The binder covers a surface of the molybdopterin synthase sulfur carrier subunit from Pseudomonadota that includes a largely hydrophobic patch of strands, neighbouring loops, an arginine on a helix and the C-terminal tail, which ends in two glycines.

Target sequence: MTSKVKILYFASLREAVGCAGEELDLPAGVGTVGALRSHLAARGEGWQALAAGRNVRAALNQKMAGADASLDAGDEVAFFPPVTGG

Starting nanobody (VHH): QLQLVESGGGLVQAGGSMRLSCAASGSILYSDMGWHRQAPGKQRELVAAILFGHTTYDDSVKGRFTISRDNTKNTVYLQMNSLKVEDTAVYYCARSDLDDIPQFYWGQGTQVTVSS

Predicted structure:
């Protein structure tokens, strides 16, 4: 599988994982935003900020995305904590 | 320095419509943008916000106000319909960049006055 996505981490998530983003070749079976989030959280340590049950929001190509949103090569996924009101 | 410039305020009769604009000095693509308002003697309160097309509204304006954004013009809009006298306030554009939380940037405000 050669699907590469760009991942951005914002705010407290960026601080927890120690980087602002990465490019990732999607592993087999990682075809949705939710699956990607679970894959990243499984790295452990600071990556547990992405774990299930944590209050994390996602966007796919600059649109809010739920866990079932499908990923394609070249997509950009952003993870960020909840924000309100500018 | 980030700048926000509101426009579109003024005097309108109850039941009328008005559109506010907020032009930002840089890209708002990864910005949580919002409109807040402050009536005389009241605390500033959130009216509407938008991030990546996801919108949030205060209950008092749902169904009457619509927030939208144009990322190519770095501009956020507030369409206000069915205006009521209680909507009278100074309306402020607010910006919080996802890279710069918890910093908020505010515009100078624009007065909206709804007459009966």
């Amino acid at each position: 599988m050669t699907s590469k996505v760009k991942i951005l981490y914002f705010a407290s998530l960026r601080e927890a994982v120690g980087c602002a983003g990465e490019e990732l070749d999607l592993p087999a079976g990682v075809g949705t935003v939710g699956a990607l989030r679970s894959h990243l959280a499984a790295r452990g340590e600071g990556w547990q900020a992405l774990a299930a049950g944590r209050n994390v929001r996602a966007a796919l190509n600059q649109k809010m995305a739920g866990a079932d949103a499908s990923l394609d090569a070249g997509d950009e996924v952003a993870f960020f904590p909840p924000v309100t009101g500018g | 320095q980030l700048q926000l410039v509101e426009s579109g305020g003024g005097l309108v009769q109850a039941g009328g419509s008005m559109r506010l604009s907020c032009a930002a000095s840089g890209s708002i693509l990864y910005s949580d943008m919002g409109w807040h308002r402050q009536a005389p003697g009241k605390q500033r309160e959130l009216v509407a916000a938008i991030l990546f097309g996801h919108t949030t509204y205060d209950d008092s304006v749902k169904g009457r106000f619509t927030i939208s954004r144009d990322n190519t013009k770095n501009t956020v809009y507030l369409q206000m319909n069915s205006l009521k006298v209680e909507d009278t306030a100074v309306y402020y554009c607010a910006r919080s960049d996802l890279d710069d939380i918890p910093q908020f940037y505010w515009g100078q405000g624009t007065q909206v006055t709804v007459s009966s």

Numbering runs sequentially along each chain, with no antibody scheme. Every structure and every effect on binding described here is computed, not measured. Each candidate alters the running best, initially the starting nanobody, and is compared with it.

Problem: What happens when CDR3 takes two substitutions, leucine 98 to lysine and aspartate 99 to tyrosine?

Solution: Predicted binding is far weaker, with no reliable model of the complex. In the running best, Leu98 rests against target Phe10 and Phe80, while Asp99 forms a salt bridge with target Arg14. A charge on that aromatic patch is probably costly, though this pair cannot separate the two effects.

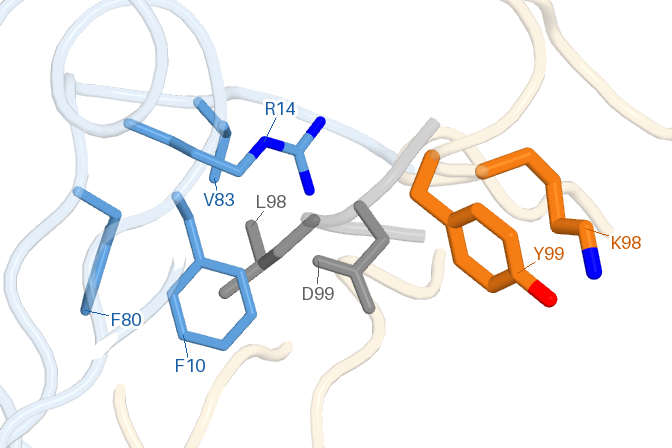
Leucine 98 to lysine and aspartate 99 to tyrosine are overlaid on the earlier pose, with old side chains gray, new ones orange and target Phe10, Arg14 and Phe80 blue. The close-ups each come from a single predicted structure, whose polar contacts are dashed; only those that persist from model to model count as bonds in the text.

Problem: How does aspartate 99 to tryptophan fare alone?

Solution: The prediction is about level, so Asp99 stays. Tryptophan loses the salt bridge but keeps the contact with target Phe10 and the hydrogen bond from its own backbone to target Arg14. The charge pairing therefore appears dispensable.

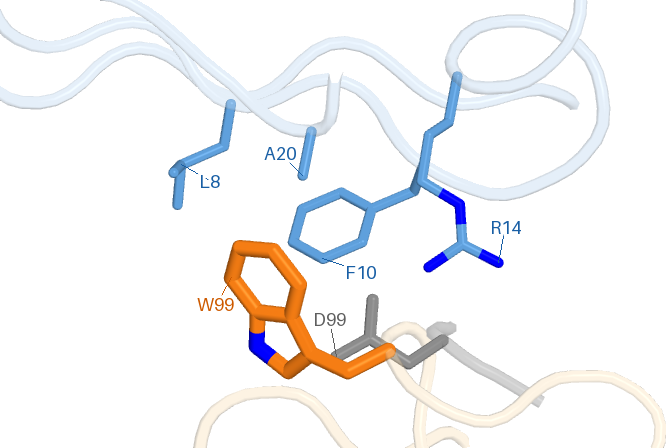
Aspartate 99 to tryptophan is shown with target Phe10 and Arg14.

Problem: In CDR2, what follows from changing phenylalanine 52 to leucine?

Solution: Predicted binding hardly changes, and Phe52 is retained. Leucine still meets target Ala59, Gln62, Lys63 and Phe80, and trades packing against target Met64 for a backbone hydrogen bond to it. Gains and losses elsewhere in the interface may cancel.

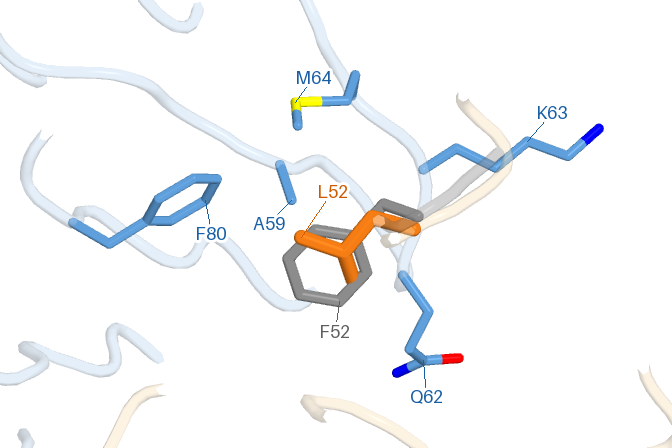
Phenylalanine 52 to leucine appears with target Ala59, Met64 and Phe80.

Problem: What does aspartate 32 to serine do in CDR1?

Solution: This candidate comes out ahead in the prediction and becomes the running best. Aspartate hydrogen-bonds to the target backbone from Thr84 to Gly86. Serine keeps only the bond to Gly86, which now also meets binder Ala94. A small neutral residue may suit the tail better than an acid near its terminal carboxylate.

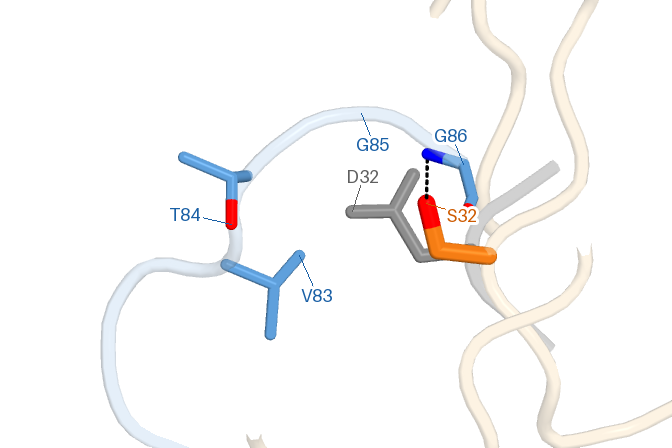
Aspartate 32 to serine is drawn beside target Val83 through Gly86.

Problem: How do leucine 98 to phenylalanine and aspartate 99 to leucine perform together?

Solution: The pair falls far behind in the prediction and finds no dependable placement. Leu98 fits against target Phe10, Phe80 and Val83, where a rigid ring may be too bulky. However, Asp99 and its salt bridge go at the same time, so the cause is uncertain.

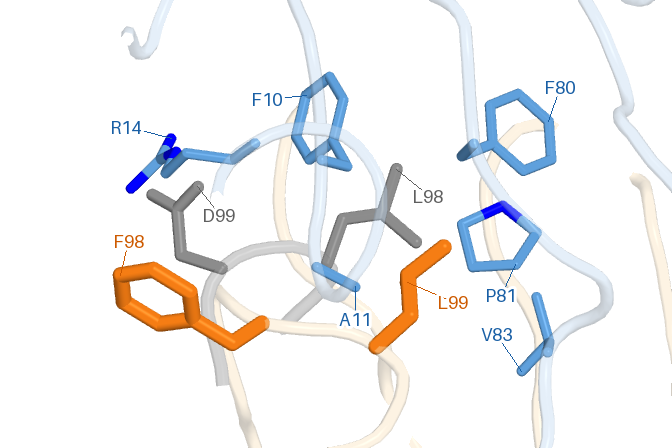
Leucine 98 to phenylalanine and aspartate 99 to leucine appear with target Phe10, Arg14 and Phe80.

Problem: What if the only substitution is leucine 98 to glutamate?

Solution: Predicted binding is much weaker, and the model cannot place the binder with confidence. Glutamate would put a carboxylate against target Phe10, Phe80 and Val83, whose side chains offer little to replace its surrounding water. This position seems to need nonpolar packing.

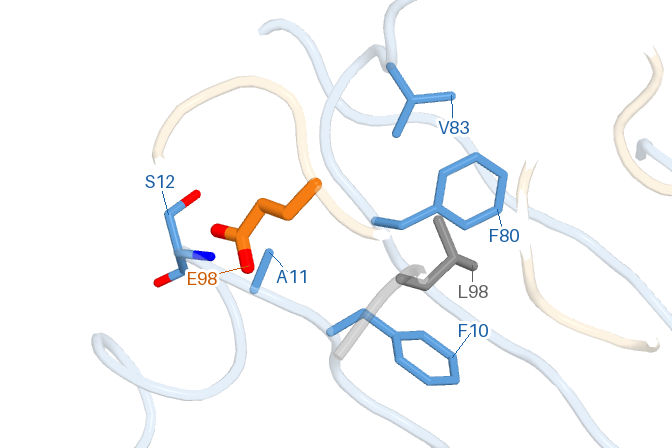
Leucine 98 to glutamate is overlaid on the earlier pose near target Phe10, Phe80 and Val83.

Problem: Elsewhere in CDR3, what is the effect of serine 96 to arginine?

Solution: Predicted binding is stronger, and Arg96 is carried forward. Serine only grazes target Gly86, whereas arginine lies against it and hydrogen-bonds to the backbone of target Thr84. Its reach and positive charge plausibly help hold the tail.

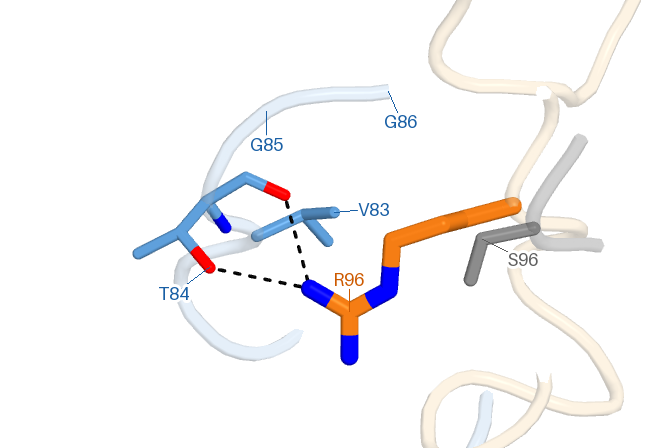
Serine 96 to arginine is shown with target Thr84 and Gly86.

Problem: At the base of CDR3, how does alanine 94 to valine compare?

Solution: It comes out behind in the prediction. Valine turns a light touch on target Gly86 into fuller contact, but its branched side chain may crowd the end of the tail.

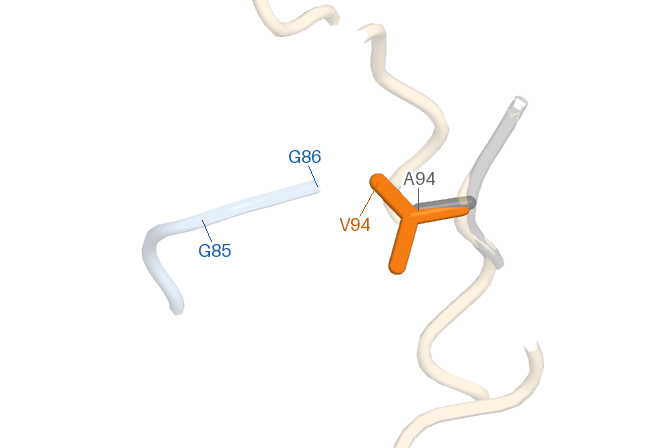
Alanine 94 to valine appears beside target Gly85 and Gly86.

Problem: What comes of changing phenylalanine 52 to tyrosine?

Solution: Predicted binding drops sharply, leaving no trustworthy complex. Phe52 sits among target Ala59, Gln62, Lys63, Met64 and Phe80. The added hydroxyl may find neither room nor a hydrogen-bond partner there.

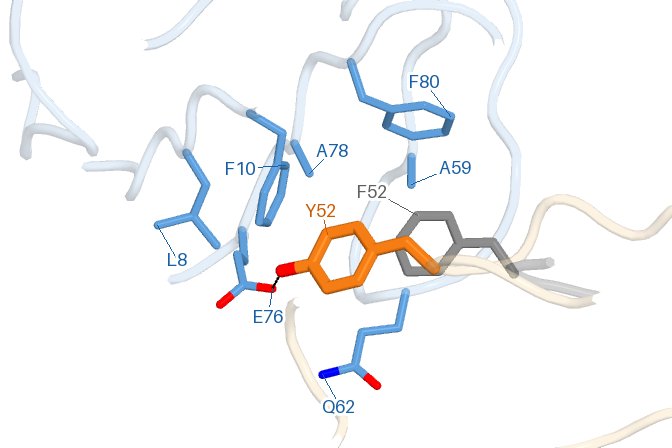
Phenylalanine 52 to tyrosine is drawn with target Phe10, Ala59, Gln62 and Phe80.

Problem: How does the design respond to glycine 34 to lysine in CDR1?

Solution: The candidate lands far behind in the prediction, without a settled binding position. Gly34 just brushes target Gly86, so a long side chain could fill space that the tail needs or disturb the nanobody's own packing.

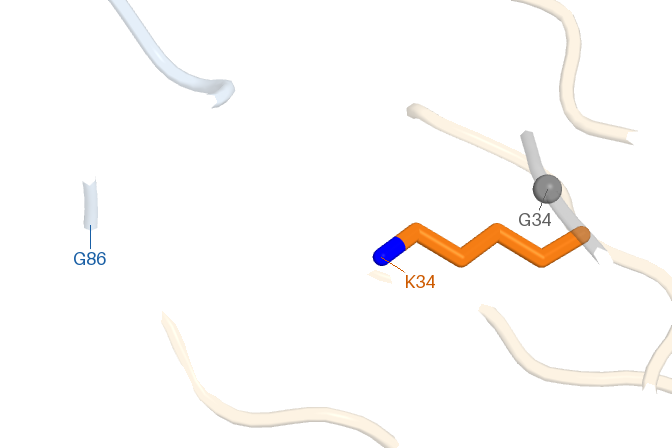
Glycine 34 to lysine is shown near target Gly86.

Problem: What about serine 32 to histidine?

Solution: Predicted binding is far weaker, and no convincing arrangement emerges. In the running best, Ser32 lies lightly along target Val83 through Gly86. With both aspartate and histidine trailing serine, a small neutral side chain seems to fit best.

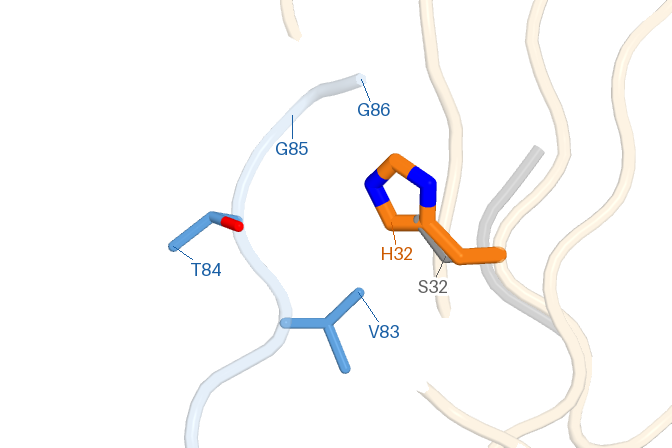
Serine 32 to histidine appears with target Val83 through Gly86.

Problem: Where do arginine 95 to asparagine and arginine 96 to tyrosine leave the design?

Solution: They leave it far behind in the prediction, with its placement unresolved. Arg95 only skims target Gly86, while Arg96 hydrogen-bonds to target Thr84. Removing that arginine contact and two positive charges near the terminus could explain the result, though neither substitution is tested alone.

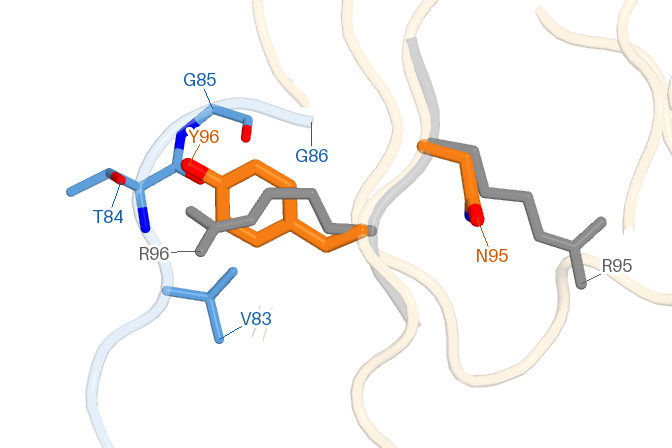
Arginine 95 to asparagine and arginine 96 to tyrosine are overlaid on the earlier pose beside target Val83 through Gly86.

Problem: In CDR1, how does leucine 29 to isoleucine fare?

Solution: Predicted binding strengthens, and Ile29 joins the running best. Both isomers lean on target Gln62, so the contacts do not explain the gain.

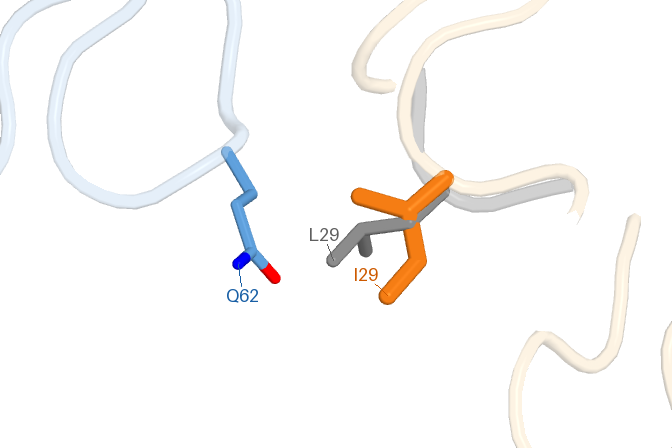
Leucine 29 to isoleucine is drawn next to target Gln62.

Problem: What happens when phenylalanine 52 to tyrosine is paired with alanine 94 to glutamine?

Solution: The result is much weaker predicted binding and no credible complex. Tyrosine alone already fares badly in place of the ring that meets target Met64 and Phe80. Glutamine, replacing a small residue against target Gly86, brings no rescue.

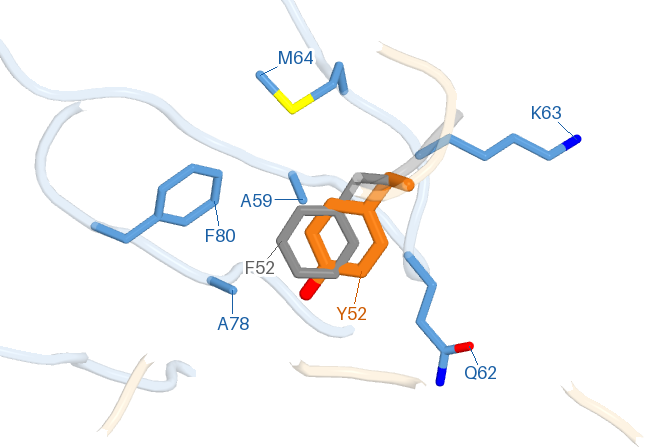
Phenylalanine 52 to tyrosine is shown among target Ala59, Met64 and Phe80.

Problem: And phenylalanine 52 to threonine?

Solution: This candidate comes out far behind in the prediction. Threonine keeps target Gln62, Lys63 and the backbone bond to Met64, but loses packing against Ala59, Met64 and Phe80. Binder Leu51 also loses target Met64. Threonine is probably too short to fill this hydrophobic site.

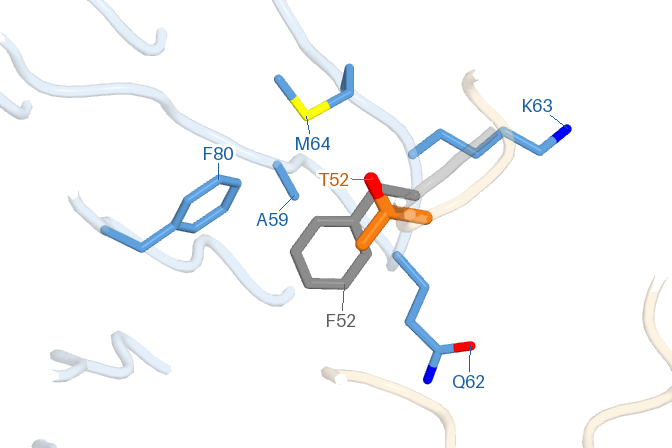
Phenylalanine 52 to threonine appears with target Ala59, Gln62, Met64 and Phe80.

Problem: Next door in CDR2, what does leucine 51 to tyrosine do?

Solution: It weakens predicted binding. Tyrosine keeps the contacts with target Met64 and Phe80 and adds Val83, but binder Ile101 loses its own contact with that valine. The larger ring may simply displace a useful neighbour.

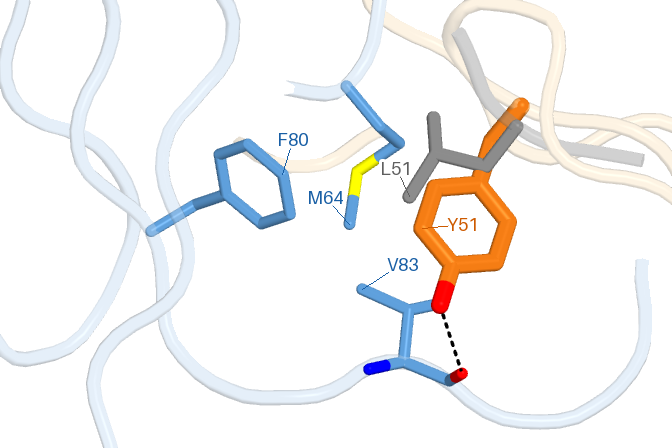
Leucine 51 to tyrosine is drawn with target Met64, Phe80 and Val83.

Problem: How does phenylalanine 52 to leucine compare with the present running best?

Solution: This time it comes out behind in the prediction. Leucine again gives up packing against target Met64, and binder Leu51 loses target Phe80, despite new contacts elsewhere. The running best already has the backbone bond to Met64, so that earlier compensation may no longer apply.

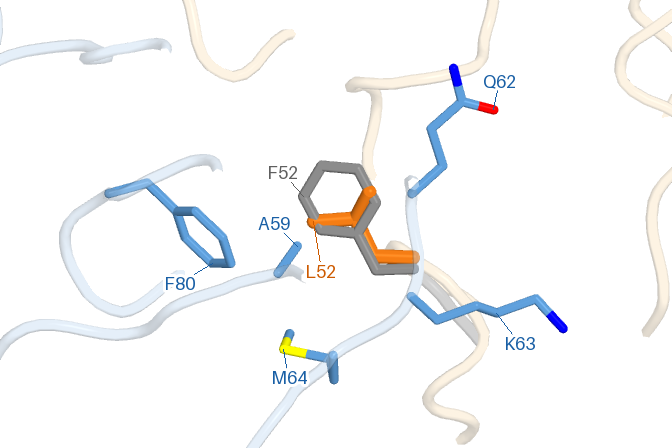
Phenylalanine 52 to leucine is shown beside target Gln62, Met64 and Phe80.

Problem: What results from arginine 95 to lysine together with phenylalanine 104 to leucine, both in CDR3?

Solution: Predicted binding is stronger, and both are kept. Lys95, like arginine, hardly reaches target Gly86, while Leu104 makes fuller contact with it than phenylalanine does. That glycine also gains a backbone hydrogen bond with binder His36 and loses its packing against binder Arg96. The tail may be seated better, but neither substitution can claim the credit alone.

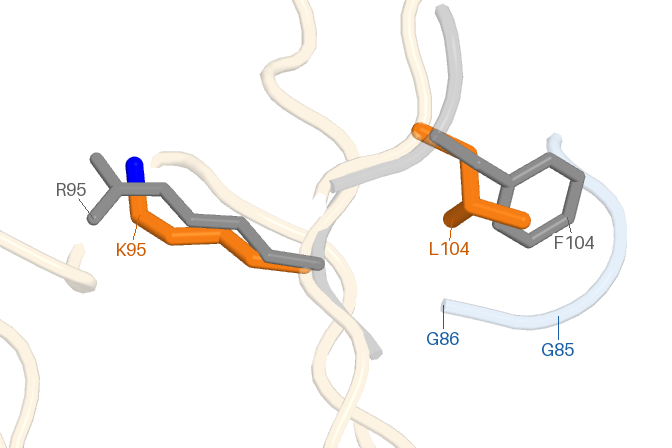
Arginine 95 to lysine and phenylalanine 104 to leucine appear with target Gly85 and Gly86.

Problem: What is the effect of alanine 94 to asparagine?

Solution: Predicted binding becomes far weaker. Alanine lightly touches target Gly86, whereas asparagine makes no lasting target contact. Binder His36 loses its bond to the tail, and binder Ala49 and Leu51 lose target Gly85 and Met64 respectively. As with valine, extra bulk may unseat the tail.

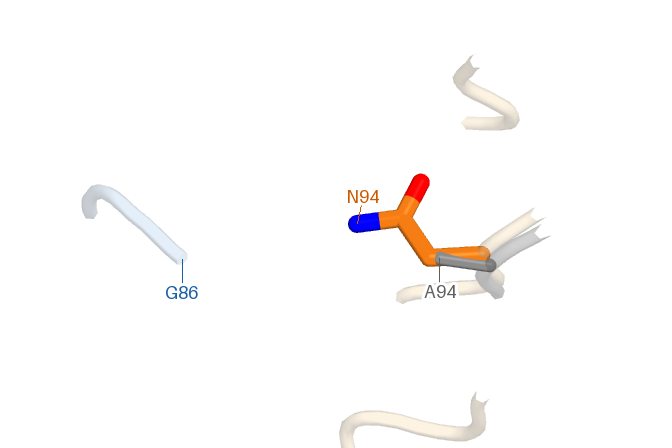
Alanine 94 to asparagine is drawn near target Gly86.

The best design overall combines leucine 29 to isoleucine, aspartate 32 to serine, arginine 95 to lysine, serine 96 to arginine and phenylalanine 104 to leucine. It comes out far ahead of the start in the prediction, with a confidently modelled interface.

Final sequence: QLQLVESGGGLVQAGGSMRLSCAASGSIIYSSMGWHRQAPGKQRELVAAILFGHTTYDDSVKGRFTISRDNTKNTVYLQMNSLKVEDTAVYYCAKRDLDDIPQLYWGQGTQVTVSS

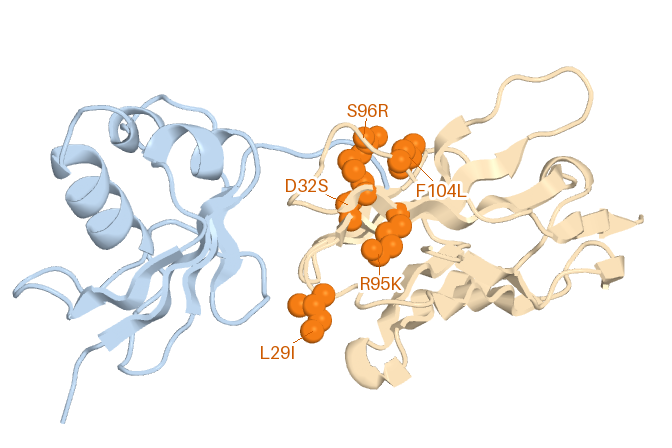
The whole final complex shows the target in pale blue and the binder in pale orange, with side chains that differ from the start as orange spheres.

On the target's hydrophobic patch, the predictions favor closely fitting nonpolar side chains: binder Leu98 against target Phe10, Phe80 and Val83, and binder Leu51 and Phe52 against target Met64 and Phe80. Binder Tyr30 and Ile101 add packing, though neither is varied. Isoleucine is preferred to leucine at binder position 29, and position 99, which bonds to target Arg14 through its backbone, accepts either aspartate or tryptophan.

Around the target's tail, the predictions favor room and hydrogen bonds to its backbone. In the binder, that means small residues at Ser32, Gly34 and Ala94, a long donor at Arg96, framework His36 within reach of the terminus, and Lys95 with Leu104 as a pair. They weigh against bulk at positions 32, 34 and 94, a charge at 98, tyrosine at 51, and a smaller or more polar replacement for Phe52.